A protein surface that mixes methionines and aromatic rings with lysines and arginines poses a double problem: a binder has to cover nonpolar side chains without leaving nearby charges stranded. Here that surface was a patch of strands and loops on a TfoX N-terminal domain-containing protein from Alphaproteobacteria, and the binder was a 112-residue nanobody.

Target sequence: MDDRLKTEWYKLVRAMMAAHSDIESGRMMSADALLCRGKVFVFFSTKGGGIGLGARVGREADVSMLGLSHWQHLAPFKTKPPMKDWIVVGEADQAQWRKVADHCYKKALKRT

Starting nanobody: EVQLVESGGGLVQAGGSLRLSCVASGITIENYIMAWYRQPPGNERDWVATIEDDDTEYADSVKGRFTVSRDNAKNTLYLQMNSLEPEDTATYYCWDFNDQIWGQGTLVTVSS

Here is the predicted structure of the unmutated complex.
């Protein structure tokens, strides 16, 4: 467990909740998460793609537009393809976590 | 469209057992991360259990008493609840992580 990354997650949580009154902290299963309108848009991932920011980018997201170098699709199943809706942004791109969270928050506002 | 329909709730005495079912349509639950949550009266929804492939995970408060499973042929998720306690009283929800869709819930009341 990387305590430094968890500390950065808590900083992100505080920043996002201070910026937006409709963001709630909560849980996605066993993981800490941020929710918008009852739906998780980011969480602190420890499985299925390494330790990092789990982020719901959407089915048709062009992740290349986010300028990330160390990310992968969330892959919670050993025998099945990775989930296209979700990515995990690792330590190498930790500085980009806020940008990714802002992007996913905006997409969450558009989902019905 | 994705629909999740829970059933099996009811009134049960403390120490008793109950099995909840969640019938899914519009998805093949074998390929999905599925979870149970519960909402005690007057409180927030709490995570209970998750199943992904053959892996299961449980909240500490239910470990050893509750078992999540599924029947892929019936496209149905189950929650076996044993040694029930009054604090297990809640509306139980089935949840599809991939689409973040909730069922309507089924009420479980555990009397002392």
């Amino acid at each position: 467990m990387d305590d430094r990354l968890k500390t950065e997650w808590y900083k992100l949580v505080r920043a996002m909740m201070a910026a937006h009154s409709d963001i709630e902290s909560g849980r996605m299963m066993s993981a800490d998460a941020l929710l918008c309108r009852g739906k998780v848009f980011v969480f602190f991932s420890t499985k299925g793609g390494g330790i990092g920011l789990g982020a719901r980018v959407g089915r048709e997201a062009d992740v290349s537009m986010l300028g990330l170098s160390h990310w992968q699709h969330l892959a919670p199943f050993k025998t099945k393809p990775p989930m296209k809706d979700w990515i995990v942004v690792g330590e190498a791109d930790q500085a980009q976590w806020r940008k990714v969270a802002d992007h996913c928050y905006k997409k969450a506002l558009k989902r019905t | 469209e994705v629909q999740l329909v829970e059933s099996g709730g009811g009134l049960v005495q403390a120490g008793g057992s109950l099995r909840l079912s969640c019938v899914a349509s519009g998805i093949t639950i074998e390929n999905y991360i599925m979870a149970w949550y519960r909402q005690p009266p007057g409180n927030e929804r709490d995570w209970v259990a998750t199943i992904e492939d053959d892996d299961t995970e449980y909240a500490d408060s239910v470990k050893g008493r509750f078992t999540v499973s599924r029947d892929n042929a019936k496209n149905t998720l189950y929650l076996q609840m044993n040694s029930l306690e009054p604090e297990d009283t809640a509306t139980y929800y089935c949840w599809d992580f991939n689409d973040q869709i909730w069922g309507q819930g089924t009420l479980v009341t555990v009397s002392s």

Residues are numbered sequentially along each chain, not by an antibody scheme. Every structure and every effect on binding was a computational prediction, and nothing was measured. In each step a script mutated the reference, meaning the best design up to that point, and only an improvement replaced it. The starting nanobody could not be placed on the target with confidence.

Step 1 made Y32S in the binder's CDR1, and the variant was predicted to perform on par with the reference. Neither the aromatic ring nor the small hydroxyl side chain gave a reliable placement, so there were no contacts to compare. The mutation was not kept.

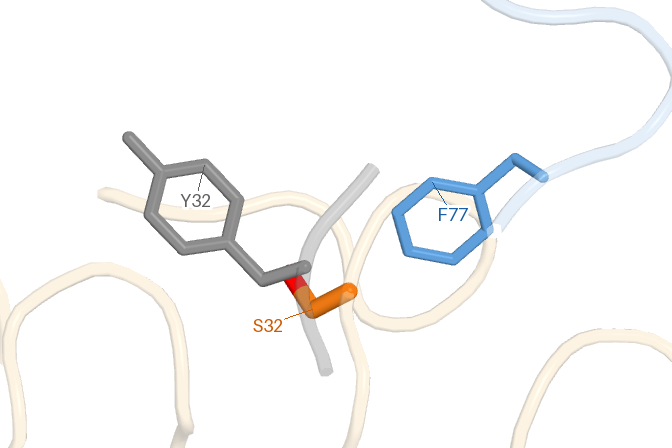
Y32S near target F77, with the old side chain in gray, the new one in orange and the target's residues in blue. These views use one predicted model apiece and draw its polar contacts as dashes; the text counts only contacts that most of the models share.

Step 2 made F97Y and I101L in CDR3, and the complex was expected to form less readily. One mutation added a hydroxyl and the other moved a branch point, but with both versions lacking a dependable pose, no contact explained the decline. The starting sequence remained the reference.

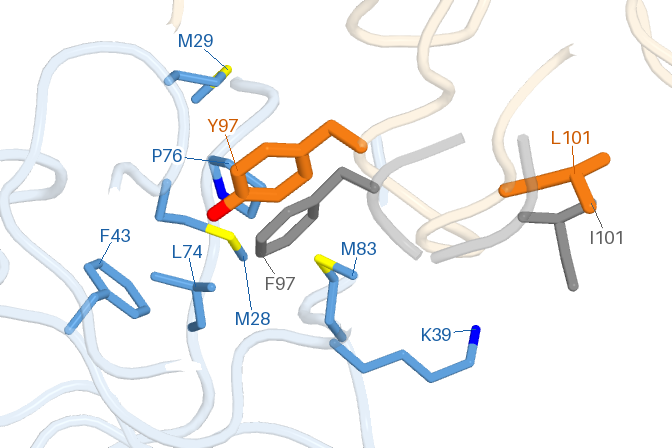
F97Y and I101L, with target residues including M28, M29, K39 and M83.

Step 3 made E52F in CDR2, and this form was modelled as gripping the target more tightly. A defined complex appeared, with the new ring lying against target P76 and F77. Replacing a carboxylate with a broad nonpolar face probably suited these two rings and gave CDR2 somewhere to settle. E52F entered the reference.

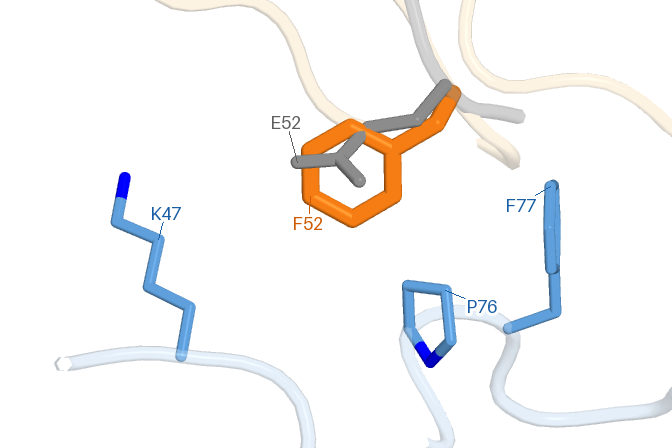
E52F with target K47, P76 and F77.

Step 4 made D53S in CDR2 and N98P in CDR3, and the variant was predicted to keep roughly the affinity of the reference. Binder D53 had rested against target F77 and hydrogen-bonded to the K78 backbone, whereas serine held no lasting contact. Position 98 went from lying against target M83 to grazing R56. Binder N31, F52 and Q100 also lost contacts, with target K80, P76 and K39 respectively. The contacts did not explain why these losses cost so little. Neither mutation was kept.

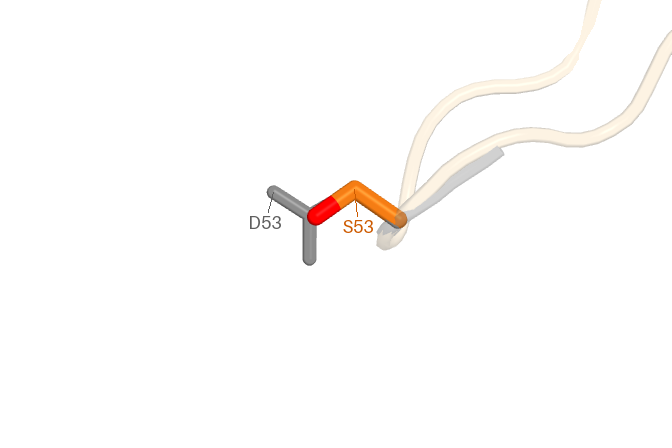
D53S, with the old binder laid onto the new pose and no target residue near enough to draw.

Step 5 made D53N and F97L, which left the nanobody a stronger binder by prediction. N53 gave up the aspartate's contacts and only brushed target T79. L97 still sat among target M28, M83 and W86, though it no longer reached L74. Around them the interface shifted: binder I33 and F52 left target P76 and met K80, N31 lost K80, and D55 came against F77. The gain may have come from this reseating, and it could not be assigned to either mutation alone. Both were carried forward.

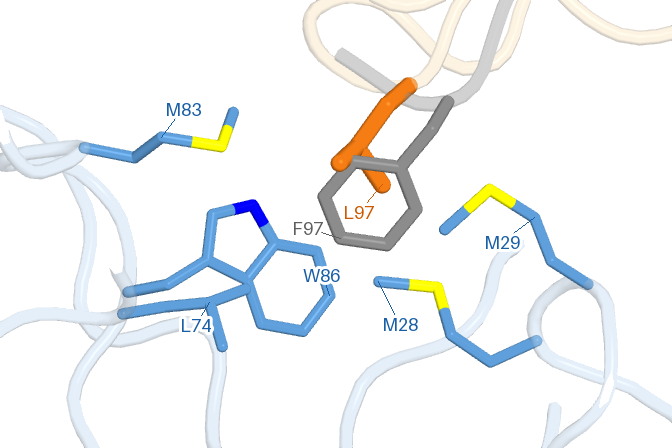
F97L with target M28, M29, L74, M83 and W86.

Step 6 made F52D and D99E, and computed affinity fell far below that of the reference. F52 had covered target F77 and K80, and D99 had hydrogen-bonded through its backbone to target K39; the variant had no reliable placement. A backbone bond need not depend on side-chain length, so exchanging the ring for a short acid was the likelier cause, though this step did not isolate it.

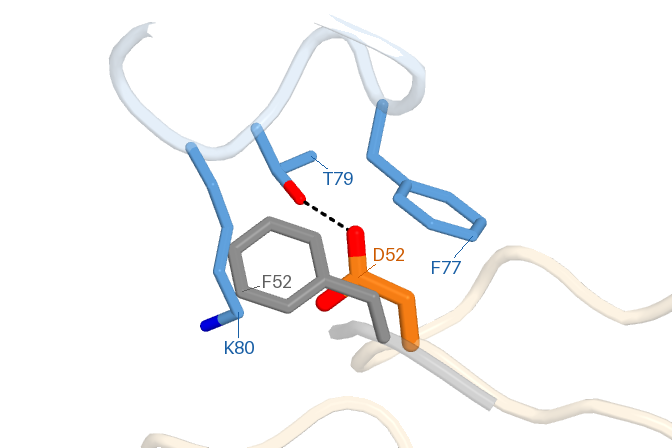
F52D with target F77, T79 and K80.

Step 7 made F52Q and N98Y, and the variant was predicted to perform far worse than the reference. The pose became uncertain, leaving no trace of the ring's contacts or of the backbone hydrogen bond from binder N98 to target R56. A polar amide at 52, a bulky ring at 98, or both could have been responsible.

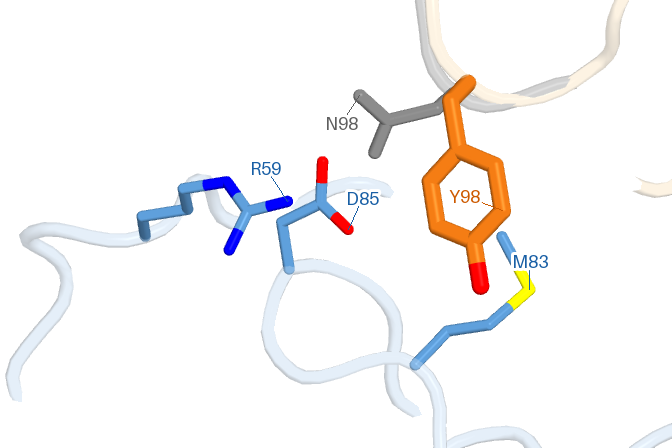
N98Y with target R59, M83 and D85.

Step 8 made F52M alone, and the complex was expected to form less readily. Methionine stayed against target F77 but lost K80. Binder I33 lost K80 too, while N53 picked it up. Nonpolar character thus seemed insufficient by itself: a flexible chain probably filled the space between F77 and the lysine less well than a flat ring. F52 stayed.

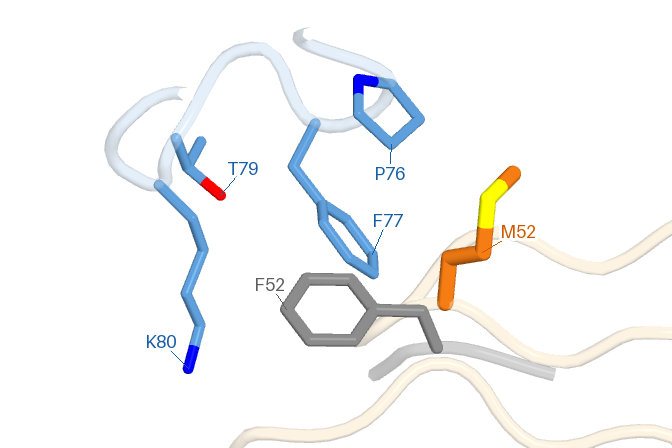
F52M with target P76, F77, T79 and K80.

Step 9 made F52K and N98Q, and this form was modelled as gripping far less tightly. No trustworthy pose remained. Lysine would have brought a positive charge beside target K80 while removing the ring from F77, a plausible double penalty, although the longer amide at 98 may have contributed.

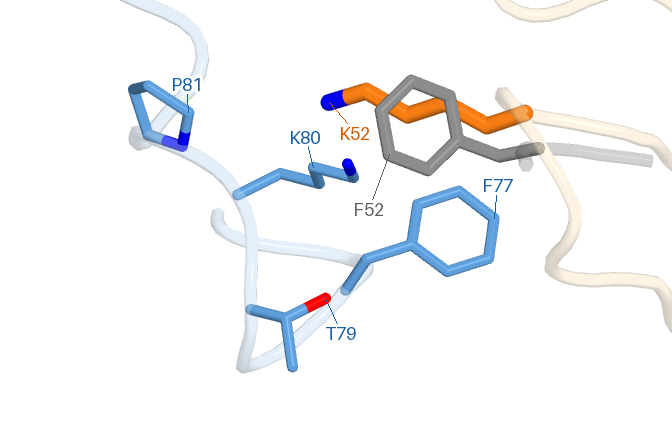
F52K with target F77, T79, K80 and P81.

Step 10 made F52S and E57L, both in CDR2, and the variant was predicted to lose affinity. Serine still touched target F77 and K80, though it had much less surface to offer. Position 57 traded its salt bridge with target K47 for a leucine contact with F77. That added nonpolar contact may have helped preserve the pose without the ring, but the pair was no match for F52 and E57.

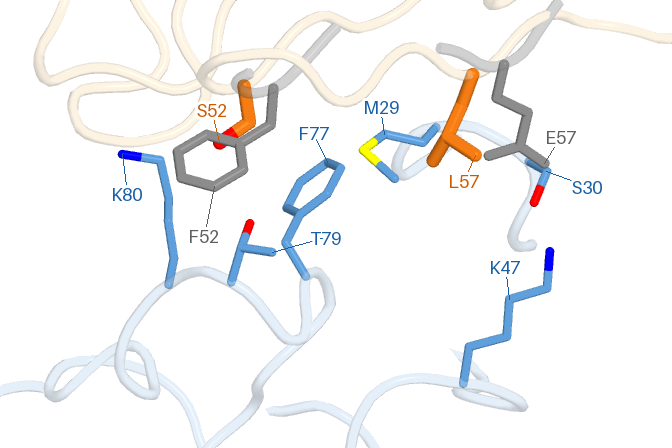
F52S and E57L, with target residues including K47, F77, T79 and K80.

Step 11 made I33L in CDR1 and D55N in CDR2, leaving a weaker predicted binder. Leucine met target M29, P76 and M83 in place of the isoleucine's F77 and K80, and framework Y37 lost its hydrogen bond to the target R27 backbone. N55 lay against F77 as the aspartate had. The visible changes pointed to the different branching at 33, but the lost charge at 55 could also have mattered.

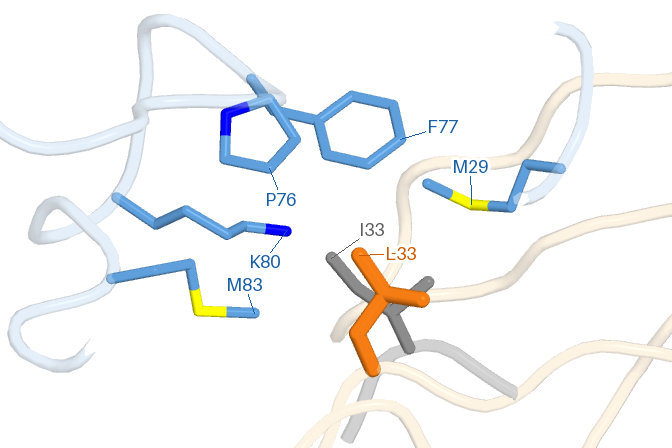
I33L with target M29, P76, F77, K80 and M83.

Step 12 made N53H and E57S, and computed affinity dropped far below that of the reference. The nanobody could no longer be placed reliably. N53 had made only glancing contact with target T79, whereas E57 had paired with K47. Both substitutions at 57 had now accompanied a decline, which suggested that the salt bridge mattered, though neither was tested alone and histidine might have crowded the target loop.

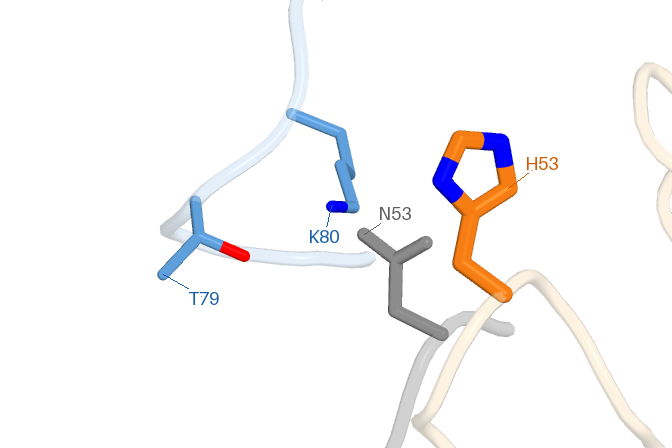
N53H with target T79 and K80.

Step 13 made F52E alone, and the variant was predicted to perform far worse. Restoring the starting glutamate removed the defined pose, even with N53 and L97 present. The nearby positive charge of target K80 apparently could not compensate for losing the ring against F77.

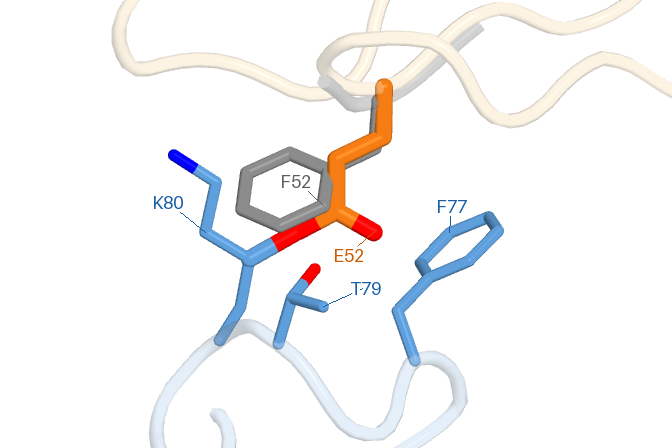
F52E with target F77, T79 and K80.

Step 14 made T50S in CDR2 and L97I in CDR3, and the complex was expected to form less readily. Without the threonine methyl, position 50 only skimmed target M29. Isoleucine kept target M28 and M83 but fell short of W86, while binder W95 gained a contact with M28. Both mutations thinned their own nonpolar contacts, so either could have caused the decline. Neither was kept.

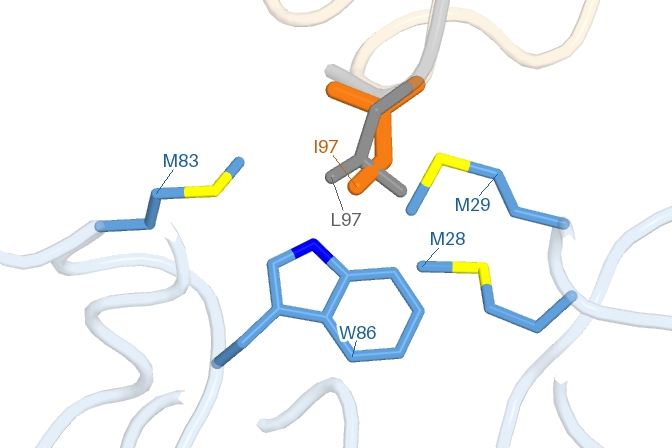
L97I with target M28, M29, M83 and W86.

Step 15 made D55E and N98E, and this form was modelled as gripping more tightly. D55 had simply rested against target F77. One methylene longer, E55 also lay along K78 and hydrogen-bonded to the K78 and T79 backbone and to the T79 side chain. E98 kept the backbone bond to target R56 and added a salt bridge with K80, and binder F52 gained contact with T79. Greater reach at 55 and complementary charge at 98 were both plausible contributors, and both mutations joined the reference.

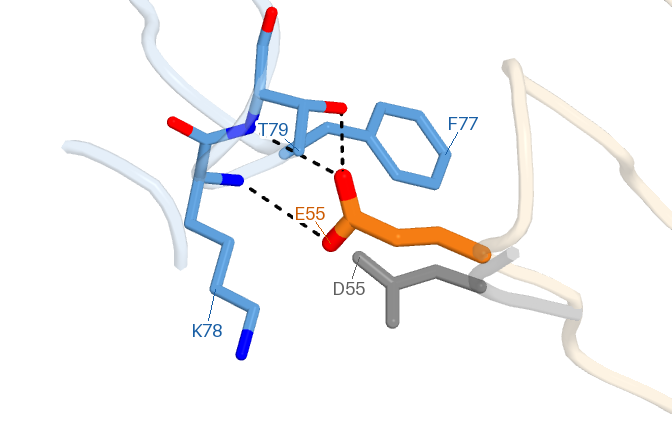
D55E with target F77, K78 and T79.

Step 16 made I33N and F52L, and the variant was predicted to lose a great deal of affinity. In the reference, I33 had touched target F77, K80 and M83, and F52 had touched F77, T79 and K80. Making one polar and the other smaller probably undermined their shared hold on this loop, and no credible pose survived.

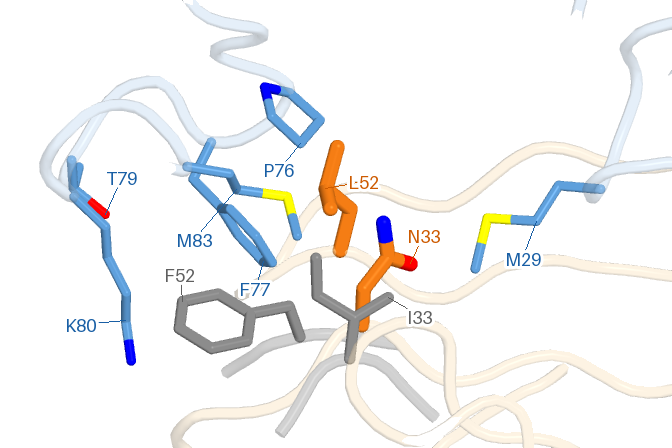
I33N and F52L, with target residues including F77, T79, K80 and M83.

Step 17 made Y32S and D99E, leaving a stronger predicted binder. Position 32 had no persistent target contact before or after, and position 99 kept its backbone bond to target K39. Binder N53 lost a hydrogen bond to target T79, and E98 lost its salt bridge with K80, so the contacts did not account for the gain. Both mutations were carried forward. Their acceptance also supported blaming F52D for the decline in step 6, although the background had changed.

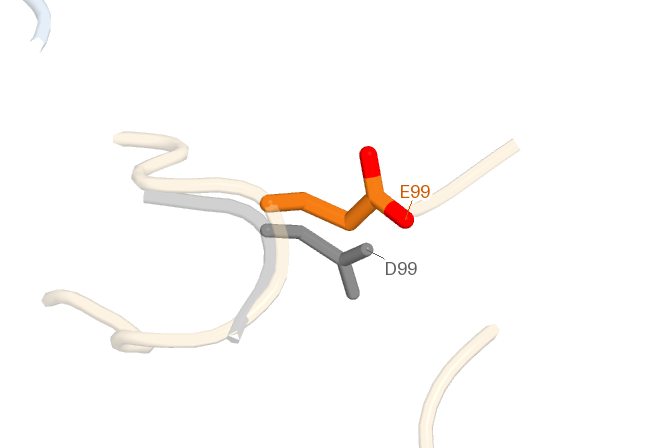
D99E, with no target residue near enough to draw.

Step 18 made N31L in CDR1 and Q100E in CDR3, and computed affinity decreased relative to the reference. Position 31 lost its faint touch on target K80. E100 kept contact with target K39 and the hydrogen bond to the V40 backbone, and added a backbone bond to K39 and salt bridges with R56 and R111. However, it no longer packed against V40, and binder W95 lost target M29. The new ion pairs may not have repaid the lost packing and the cost of desolvating a third consecutive glutamate, or L31 may have been at fault. Neither mutation was kept.

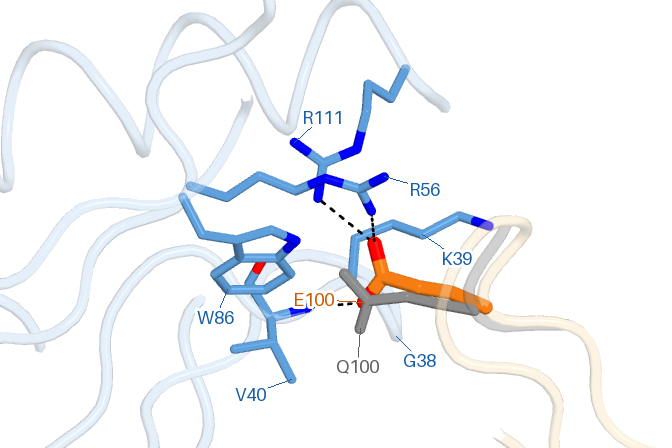
Q100E, with target residues including K39, V40, R56 and R111.

Step 19 made F52E and E55D, and the variant was predicted to perform far worse than the reference. This time a pose persisted, with E52 touching target F77 and K80 and hydrogen-bonding to T79. The shorter D55, however, lost all its steady contacts, including the hydrogen bonds to K78 and T79, and binder L97 slipped off target W86. A glutamate could therefore occupy position 52, but the loop seemed poorly held without the ring there and the longer acid at 55.

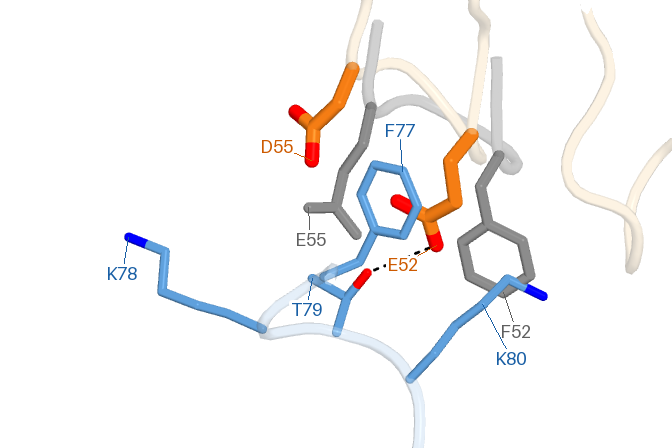
F52E and E55D with target F77, K78, T79 and K80.

The best design overall was the reference from step 17, carrying Y32S, E52F, D53N, D55E, F97L, N98E and D99E. It was predicted to bind far better than the start, with a confidently modelled interface.

Final nanobody: EVQLVESGGGLVQAGGSLRLSCVASGITIENSIMAWYRQPPGNERDWVATIFNDETEYADSVKGRFTVSRDNAKNTLYLQMNSLEPEDTATYYCWDLEEQIWGQGTLVTVSS

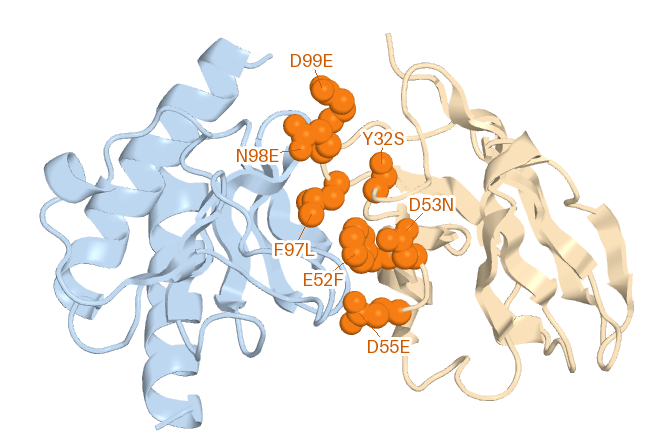
The whole final complex, with the target in pale blue, the binder in pale orange and the side chains that differ from the start as orange spheres.

The predictions favored, above all, a hold on the target loop from F77 to K80. That meant phenylalanine at binder position 52, where single mutations gave the clearest evidence, with isoleucine at 33 beside it and a glutamate at 55 long enough to hydrogen-bond to K78 and T79. They also favored nonpolar cover for the target's methionines: binder L97 against M28, M83 and W86, and W47, T50 and W95 against M29.

Polar contacts completed the modelled interface. Binder E57 paired with target K47, D46 with R27, and E98 with R59, although E98 also sat near the like charge of target D85. Binder Y37 hydrogen-bonded to the R27 and M29 backbone, the backbone of E98 and E99 bonded to R56 and K39, and Q100 lay against K39 and V40. Positions 37, 46, 47 and 95 were never mutated, so their roles rested on the model alone.

The predictions disfavored charged, small or flexible replacements for F52. Less certainly, because these changes came in pairs, they disfavored shortening E55, removing the acid at 57, changing the branching at 33 or 97, and trimming T50. Extra salt bridges did not guarantee a predicted gain on this basic surface, and acids seemed most useful where they left the nonpolar packing intact.